Nanobody mutations against an EthD family reductase

A proline in a helix of the target, an EthD family reductase, sat at the heart of the site, ringed by aromatic and aliphatic side chains of the starting nanobody. All structures and outcomes here were computed, and nothing was measured in a laboratory.

Target sequence: MSKTLIMVMVEKPESVSDNEFNRLYSDDHIPALLGVPGVHGAKRYKLNKVDGDLDVPTYFALYEVDSAETRSSEAWQTAANSGEWADKVRPLITKRMAITLDPID

Starting nanobody: QVQLQESGGGLVQPGGSLRLSCAASGSTVSSNYVGWYRQAPGKQREPVAISLSTGKLIYAEPVKGRFTISRDNAQNKVYLQMNSLKPEDTAVYYCWLDDLKDDPLSWGQGTQVTVSS

Here is the predicted structure of the unmutated complex.
């Protein structure tokens, strides 16, 4: 069965190096979120190209989840605000967007 | 629906003090990340003082020891006390809130601080 997708888009803070940002995202933040009930997968992407006038952040994380409610759960909020990510990266993020996509099939 | 309204900006002499206030509605300051950013002309918006959701405080190095962030949870406000102001502190100061239950970031409209002789 197809799952609901949550796409989180963030701009890397200029004061955080690429290596540190990617390390904390992949090795700290993503694993914490994969432990949340209702999260089944996560994969990170870097923006390659935008066709059009859309102004979107550079880094994408796609989560396969049970429903839109998974991201609003207390378990998600706790995990998302844990670890070094919460202390070193999240306070410095000035641009973040999220969209939720339900499967058609 | 989160709205942030800054006040307290103005023109001040070098060495002077200002206190910025930010009133929040639609979210609470007590349980979220809140703080102050600033943007000087031609520069990117930069963090000044952040109060983490845990209550821990983070200050940018140029303001450490001169600026103090505080919360008033009862009035749902956050303050920035700015002492020993320098011309390089001239910028638009923005209140910022990152609501743990609503991932969109919230910004105020900004208040101008100008430090000059």
């Amino acid at each position: 069965m197809s799952k609901t997708l949550i796409m989180v888009m963030v701009e890397k803070p200029e004061s955080v190096s690429d290596n540190e940002f990617n390390r904390l995202y992949s090795d700290d933040h993503i694993p914490a979120l994969l432990g949340v009930p209702g999260v089944h997968g996560a994969k990170r992407y870097k923006l390659n190209k935008v066709d059009g006038d859309l102004d979107v952040p550079t880094y994408f994380a796609l989560y396969e989840v049970d429903s839109a409610e998974t991201r609003s759960s207390e378990a998600w909020q706790t995990a998302a605000n844990s670890g070094e990510w919460a202390d070193k990266v999240r306070p410095l993020i000035t641009k973040r967007m999220a969209i939720t996509l339900d499967p058609i099939d | 629906q989160v709205q942030l309204q800054e006040s307290g900006g103005g023109l001040v002499q070098p060495g002077g003090s200002l206190r910025l206030s930010c009133a929040a509605s639609g979210s609470t300051v007590s349980s979220n990340y809140v703080g102050w950013y600033r943007q000087a002309p031609g520069k990117q918006r930069e963090p000044v003082a952040i109060s983490l959701s845990t209550g821990k405080l983070i200050y940018a190095e140029p303001v450490k020891g001169r600026f103090t962030i505080s919360r008033d949870n009862a009035q749902n406000k956050v303050y920035l006390q700015m002492n020993s102001l320098k011309p390089e502190d001239t910028a638009v100061y923005y209140c910022w809130l990152d609501d743990l239950k609503d991932d969109p970031l919230s910004w105020g409209q900004g208040t101008q601080v100008t430090v000059s002789s």

Numbering runs sequentially along each chain, not by an antibody scheme. The proline, target P91, was met by binder Y33, Y37, L52 and W96. In the binder's CDR3, D98 formed salt bridges with target R90 and R96, D103 paired with target R71, and L105 lay along target residues I93 to R96.

1. The first mutant combined I to T at position 50 and I to L at position 58, in CDR2, with D to N at position 103, in CDR3. Predicted binding was greatly reduced, and no reliable complex emerged. Asparagine removed the charge that had paired with target R71, while the isoleucines had only grazed target P91 and D87. No single mutation could be blamed.

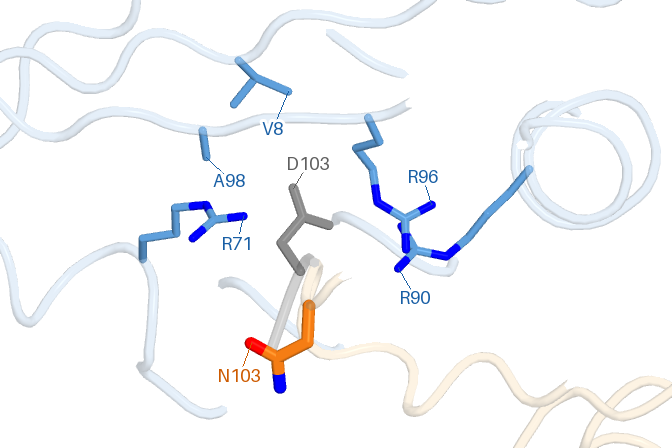
D to N at position 103, with the old side chain gray, the new one orange, and target V8, R71, R90, R96 and A98 blue. These views use one predicted model apiece and draw its polar contacts as dashes; only those that persist from model to model count as bonds in the text.

2. D to E at position 103 with L to I at position 105 improved predicted binding. Binder E103 lost the salt bridge to target R71 but kept its backbone hydrogen bond to R96, and binder I105 covered the same stretch as leucine. Binder W96 gained a hydrogen bond to the backbone of target I93, while binder D98 and K101 settled against target R90 and Q77, respectively, suggesting a better-seated CDR3. Both mutations were carried forward.

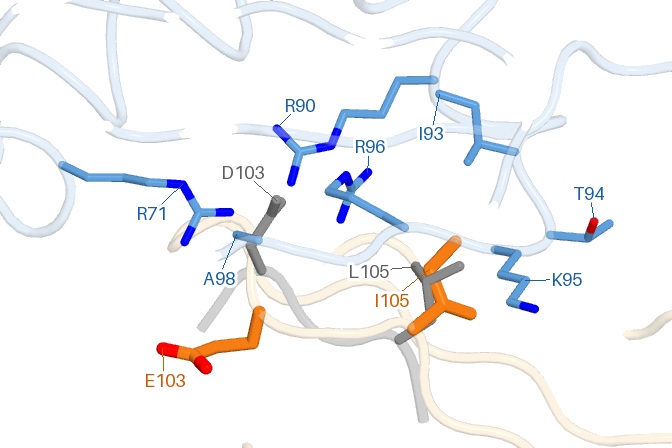
L to I at position 105 and D to E at position 103, with target R71, R90 and I93 to R96.

3. With S to N at position 31, in CDR1, predicted binding was improved. Neither residue touched the target consistently, so the contacts did not explain the gain. N31 joined the running best.

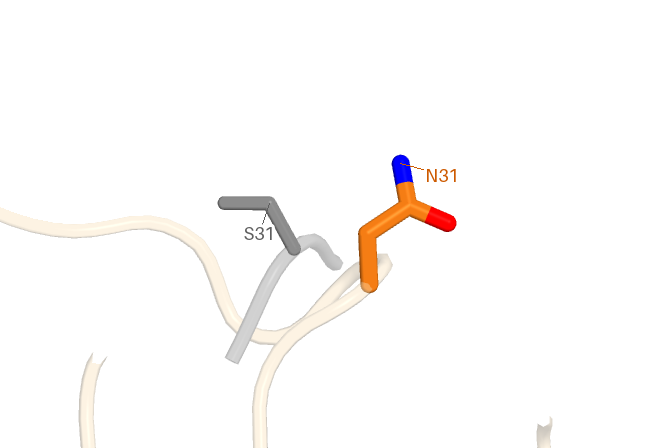
S to N at position 31, with no target residue near enough to draw.

4. Y to M at position 33, W to M at position 96 and D to Y at position 98 sharply reduced predicted binding. The nanobody could not be placed with confidence. It had lost aromatic rings that rested on target P91 and donated hydrogen bonds, along with a carboxylate bridging target R90 and R96. Any of these losses could have mattered.

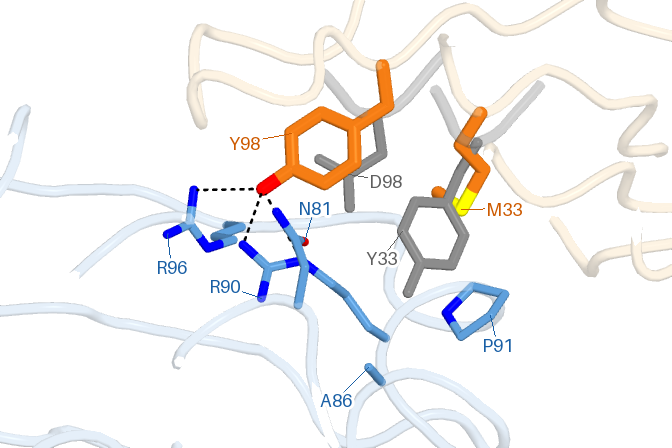
Y to M at position 33 and D to Y at position 98, with target N81, A86, R90, P91 and R96.

5. L to Y at position 100, in CDR3, reduced predicted binding. The tyrosine reached target Q77 as well as N81, but binder S53 lost its hydrogen bond to target N81. In this version of the loop, the wider contact apparently did not repay the disturbance.

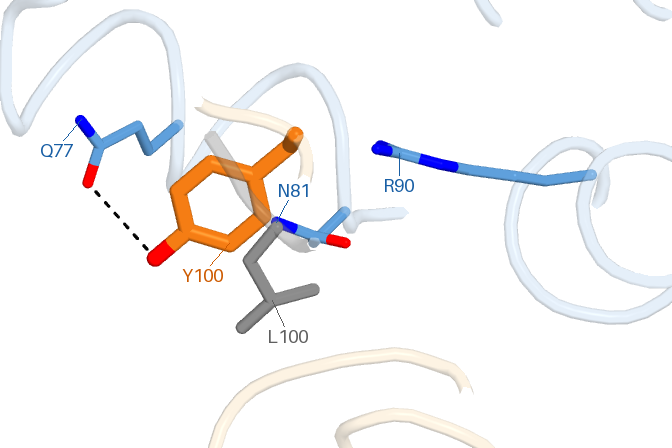
L to Y at position 100, beside target Q77, N81 and R90.

6. After D to G at position 102, predicted binding was greatly reduced. The aspartate had formed salt bridges with target R90 and R96 and hydrogen bonds with W76 and R71. Glycine merely brushed R71, and binder K101 left target Q77. The loop as it then stood seemed to rely on this acidic anchor.

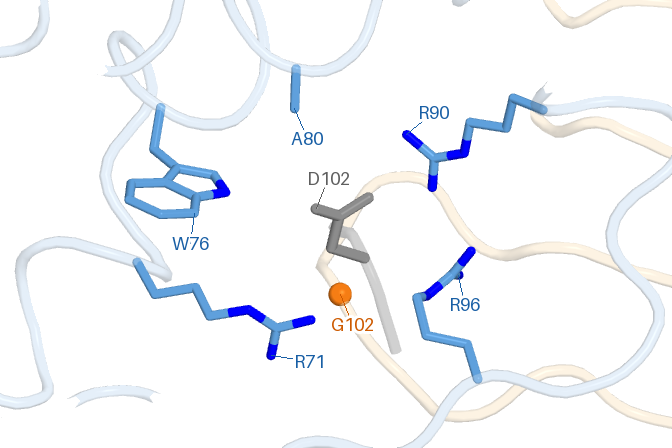
D to G at position 102, among target R71, W76, A80, R90 and R96.

7. D to S at position 99 reduced predicted binding. Its backbone hydrogen bond to target R90 survived, but binder Y33 and S53 lost contacts with target N81, and binder D98 no longer pressed against target R90. The aspartate may have helped indirectly by shaping CDR3.

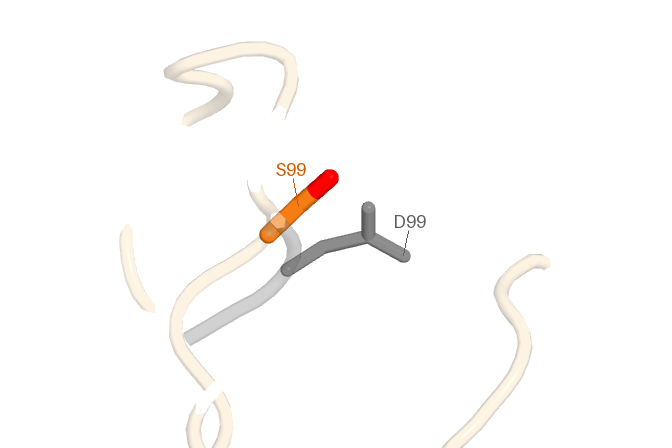
D to S at position 99, with no target residue close enough to show.

8. The mutant with L to K at position 100 showed reduced predicted binding. A backbone hydrogen bond replaced leucine's packing against target N81. Binder Y33 lost its hold on target A86 and P91, and binder S53 its bond to target N81. A positive charge may also have suited this arginine-rich surface poorly.

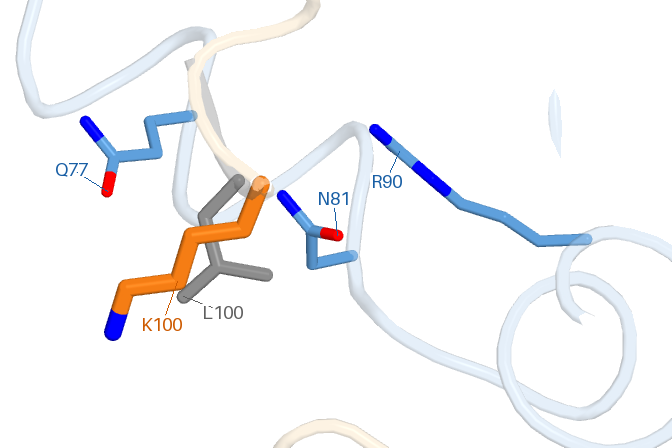
L to K at position 100, beside target Q77, N81 and R90.

9. Together, T to S at position 54, D to S at position 99 and L to Y at position 100 reduced predicted binding. Binder Y100 took up a different site, hydrogen bonding to target H29 and lying against W76, A80, R90 and R96. Meanwhile binder S99 lost the backbone bond to target R90, and binder Y33 left target N81, so the new contacts seemed to come at the expense of existing ones. Position 54 made no lasting contact.

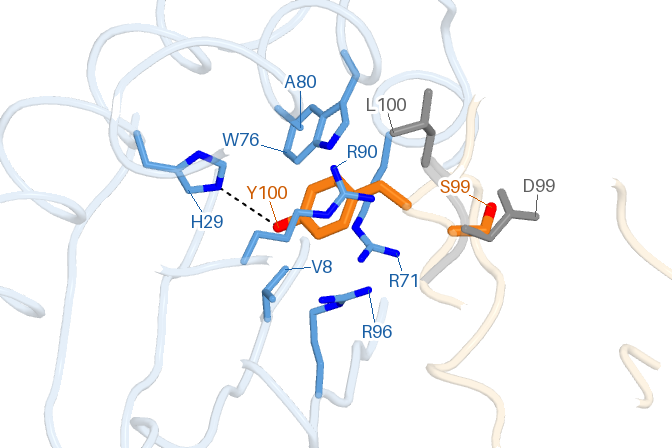
L to Y at position 100 and D to S at position 99, with the old binder laid onto the new pose near target H29, W76, A80, R90 and R96.

10. D to G at position 98 and D to L at position 102 greatly reduced predicted binding, leaving no dependable pose. Both aspartates had paired with target R90 and R96, and neither glycine nor leucine could offer those arginines an opposite charge.

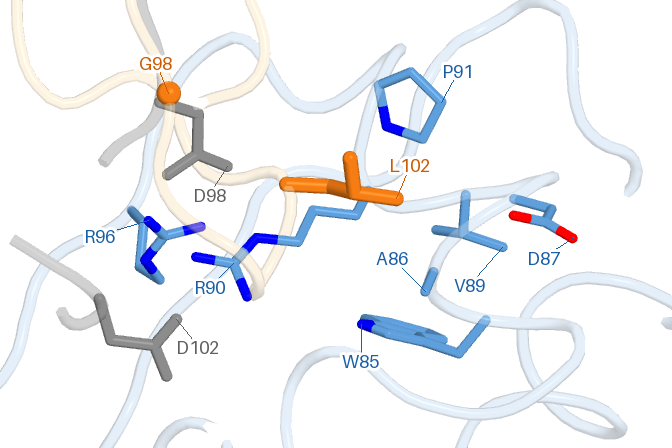
D to L at position 102 and D to G at position 98, laid onto the earlier design's pose near target A86, R90, P91 and R96.

11. With L to Y at position 100, D to G at position 102 and E to G at position 103, predicted binding was improved. Binder Y100 lay against target Q77 and N81 and made backbone hydrogen bonds to N81 and R90. The glycines kept the backbone bonds to target R71 and R96. The gain came despite losing binder D102's salt bridges, Y33's contacts with target A86 and P91, and S53's bond to target N81. The first two mutations had each hurt alone, so the paired glycines perhaps let the loop bend to seat the tyrosine. All three entered the running best.

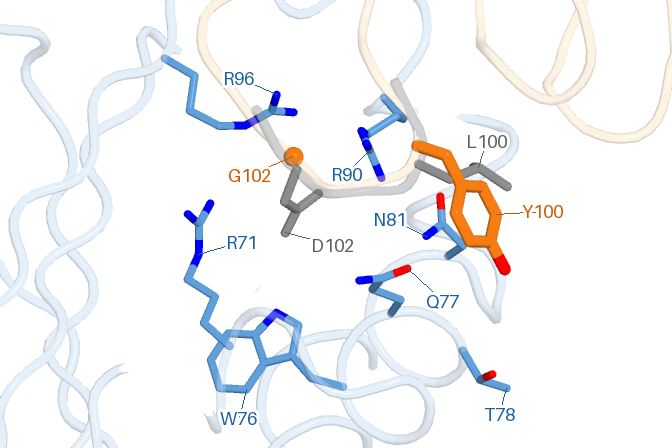
D to G at position 102 and L to Y at position 100, with target R71, Q77, N81, R90 and R96.

12. L to T at position 52, D to F at position 99 and G to D at position 103 strongly reduced predicted binding. The shorter threonine gave up most of leucine's contact with target D87 and P91, and binder D103 lost the backbone bond to target R96. Binder F99 kept its backbone bond to target R90. New packing by binder Y33 and I58 against target P91 did not compensate.

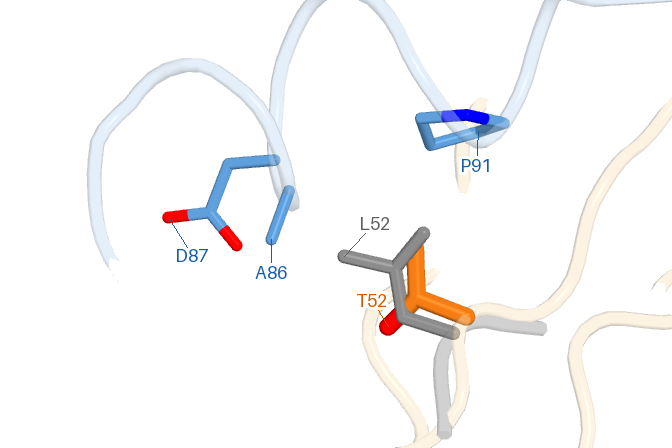
L to T at position 52, beside target A86, D87 and P91.

13. Combining I to F at position 50, L to E at position 52 and G to R at position 102 greatly reduced predicted binding. No trustworthy complex was modelled. Phenylalanine may have crowded target P91, glutamate may have repelled target D87, and arginine would have faced like charge at target R71.

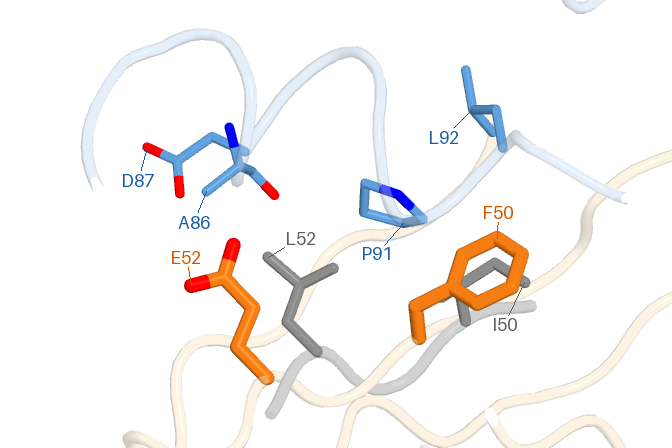
L to E at position 52 and I to F at position 50, with target A86, D87, P91 and L92.

14. S to R at position 30 and T to S at position 54 left predicted binding essentially unchanged. These CDR1 and CDR2 positions had no stable contact with the target before or after, and neither mutation was kept.

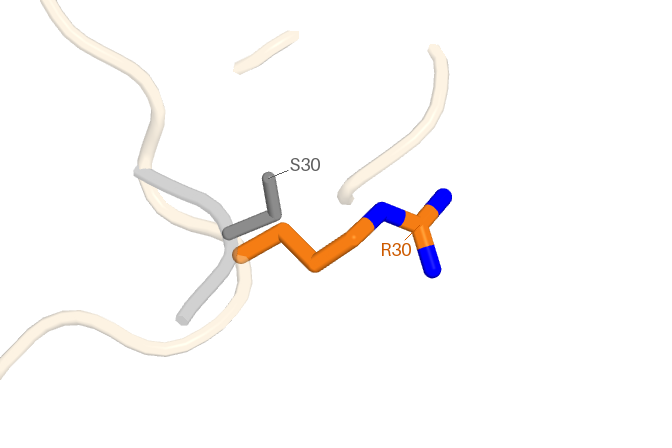
S to R at position 30, with no target residue within drawing range.

15. For Y to W at position 33, predicted binding was reduced. The larger ring touched target N81, A86, R90 and P91 and hydrogen bonded to the A86 backbone. However, tyrosine's hydrogen bond to target N81 disappeared, as did binder Y100's backbone bond to target R90. The added bulk may have unsettled CDR3.

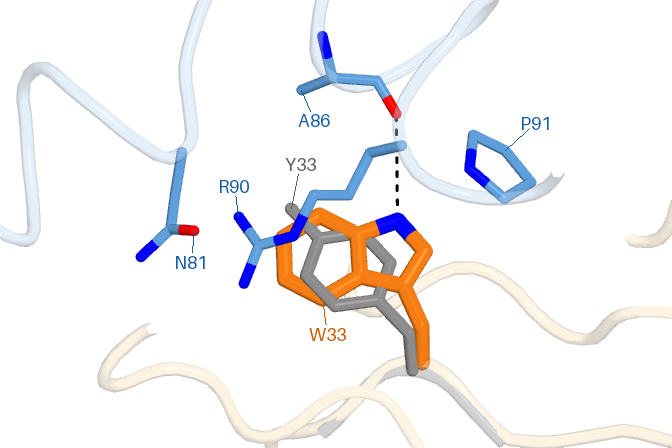
Y to W at position 33, among target N81, A86, R90 and P91.

16. I to R at position 58 with P to E at position 104 reduced predicted binding by a wide margin. Binder R58 gained a hydrogen bond to the backbone of target D87, binder Y33 regained target A86 and P91, and position 104 still only grazed target R96. These contacts did not explain the loss, although removing proline may have loosened CDR3.

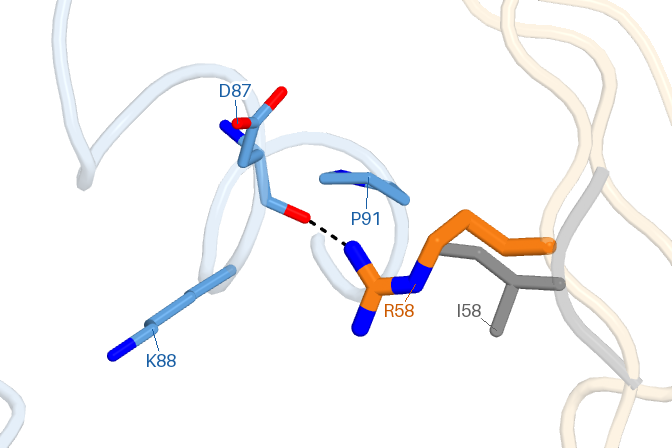
I to R at position 58, beside target D87, K88 and P91.

17. With G to D at position 102 and I to F at position 105, predicted binding was greatly reduced, and the pose became uncertain. Aspartate had suited the earlier loop but might not have fitted this one. Equally, phenylalanine might have been too large for isoleucine's place along target I93 to R96.

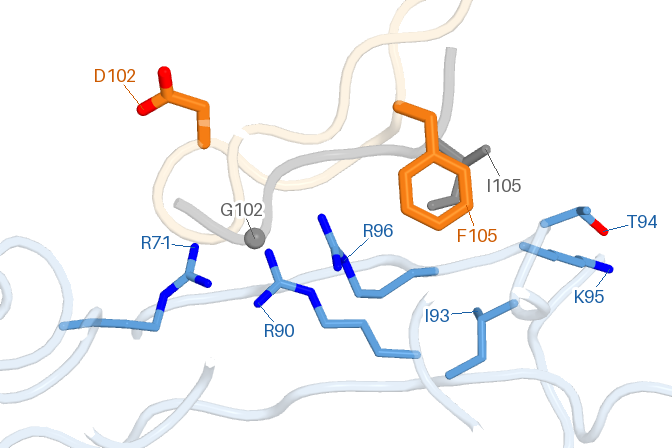
I to F at position 105 and G to D at position 102, with target R71, R90 and I93 to R96.

18. Y to K at position 33, I to Y at position 50 and I to V at position 105 sharply reduced predicted binding, and no convincing pose remained. Possible causes were a positive charge beside target R90, extra bulk at target P91 and thinner packing along target I93 to R96.

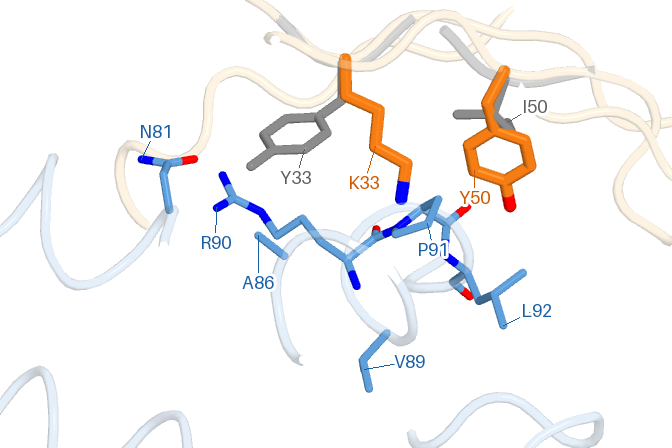
Y to K at position 33 and I to Y at position 50, laid onto the earlier design's pose near target N81, A86, R90 and P91.

The best design overall was mutant 11, whose predicted binding was greatly improved over the start and whose interface was modelled with confidence. It differed from the starting nanobody by N31, Y100, G102, G103 and I105.

Final nanobody: QVQLQESGGGLVQPGGSLRLSCAASGSTVSNNYVGWYRQAPGKQREPVAISLSTGKLIYAEPVKGRFTISRDNAQNKVYLQMNSLKPEDTAVYYCWLDDYKGGPISWGQGTQVTVSS

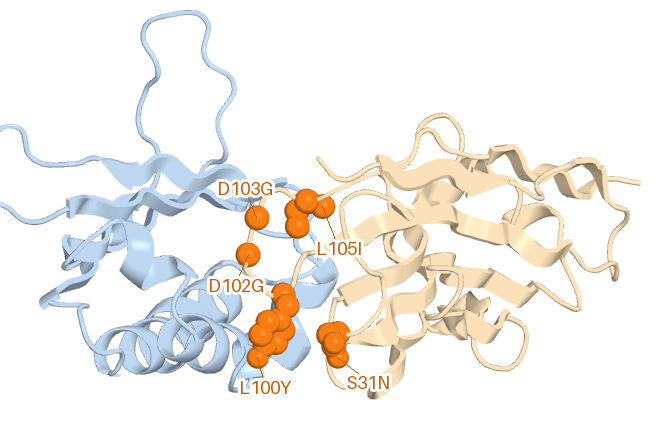
The whole final complex, with the target pale blue, the binder pale orange and side chains that differ from the start as orange spheres.

The predictions favored a hydrophobic collar around target P91, built from aliphatic I50 and L52 and aromatic W96 of the binder. Binder I105 covered target I93 to R96, with framework Y37 and W107 against target T94. At binder position 33, tyrosine was preferred to tryptophan. Facing the target's arginines, the favored CDR3 kept an acid at position 98 for salt bridges and aspartate at 99, probably for loop shape. It did best with Y100, G102 and G103 as a set, hydrogen bonding through their backbones, whereas Y100 or G102 alone reduced predicted binding.

The predictions argued against lysine at position 100 and, on the weaker evidence of combined mutants, against aromatic rings at 50 or 105, polar residues at 52, and the loss of binder W96, D98 or P104. New contacts at one position often failed to improve predicted binding when they cost hydrogen bonds to target N81 or R90.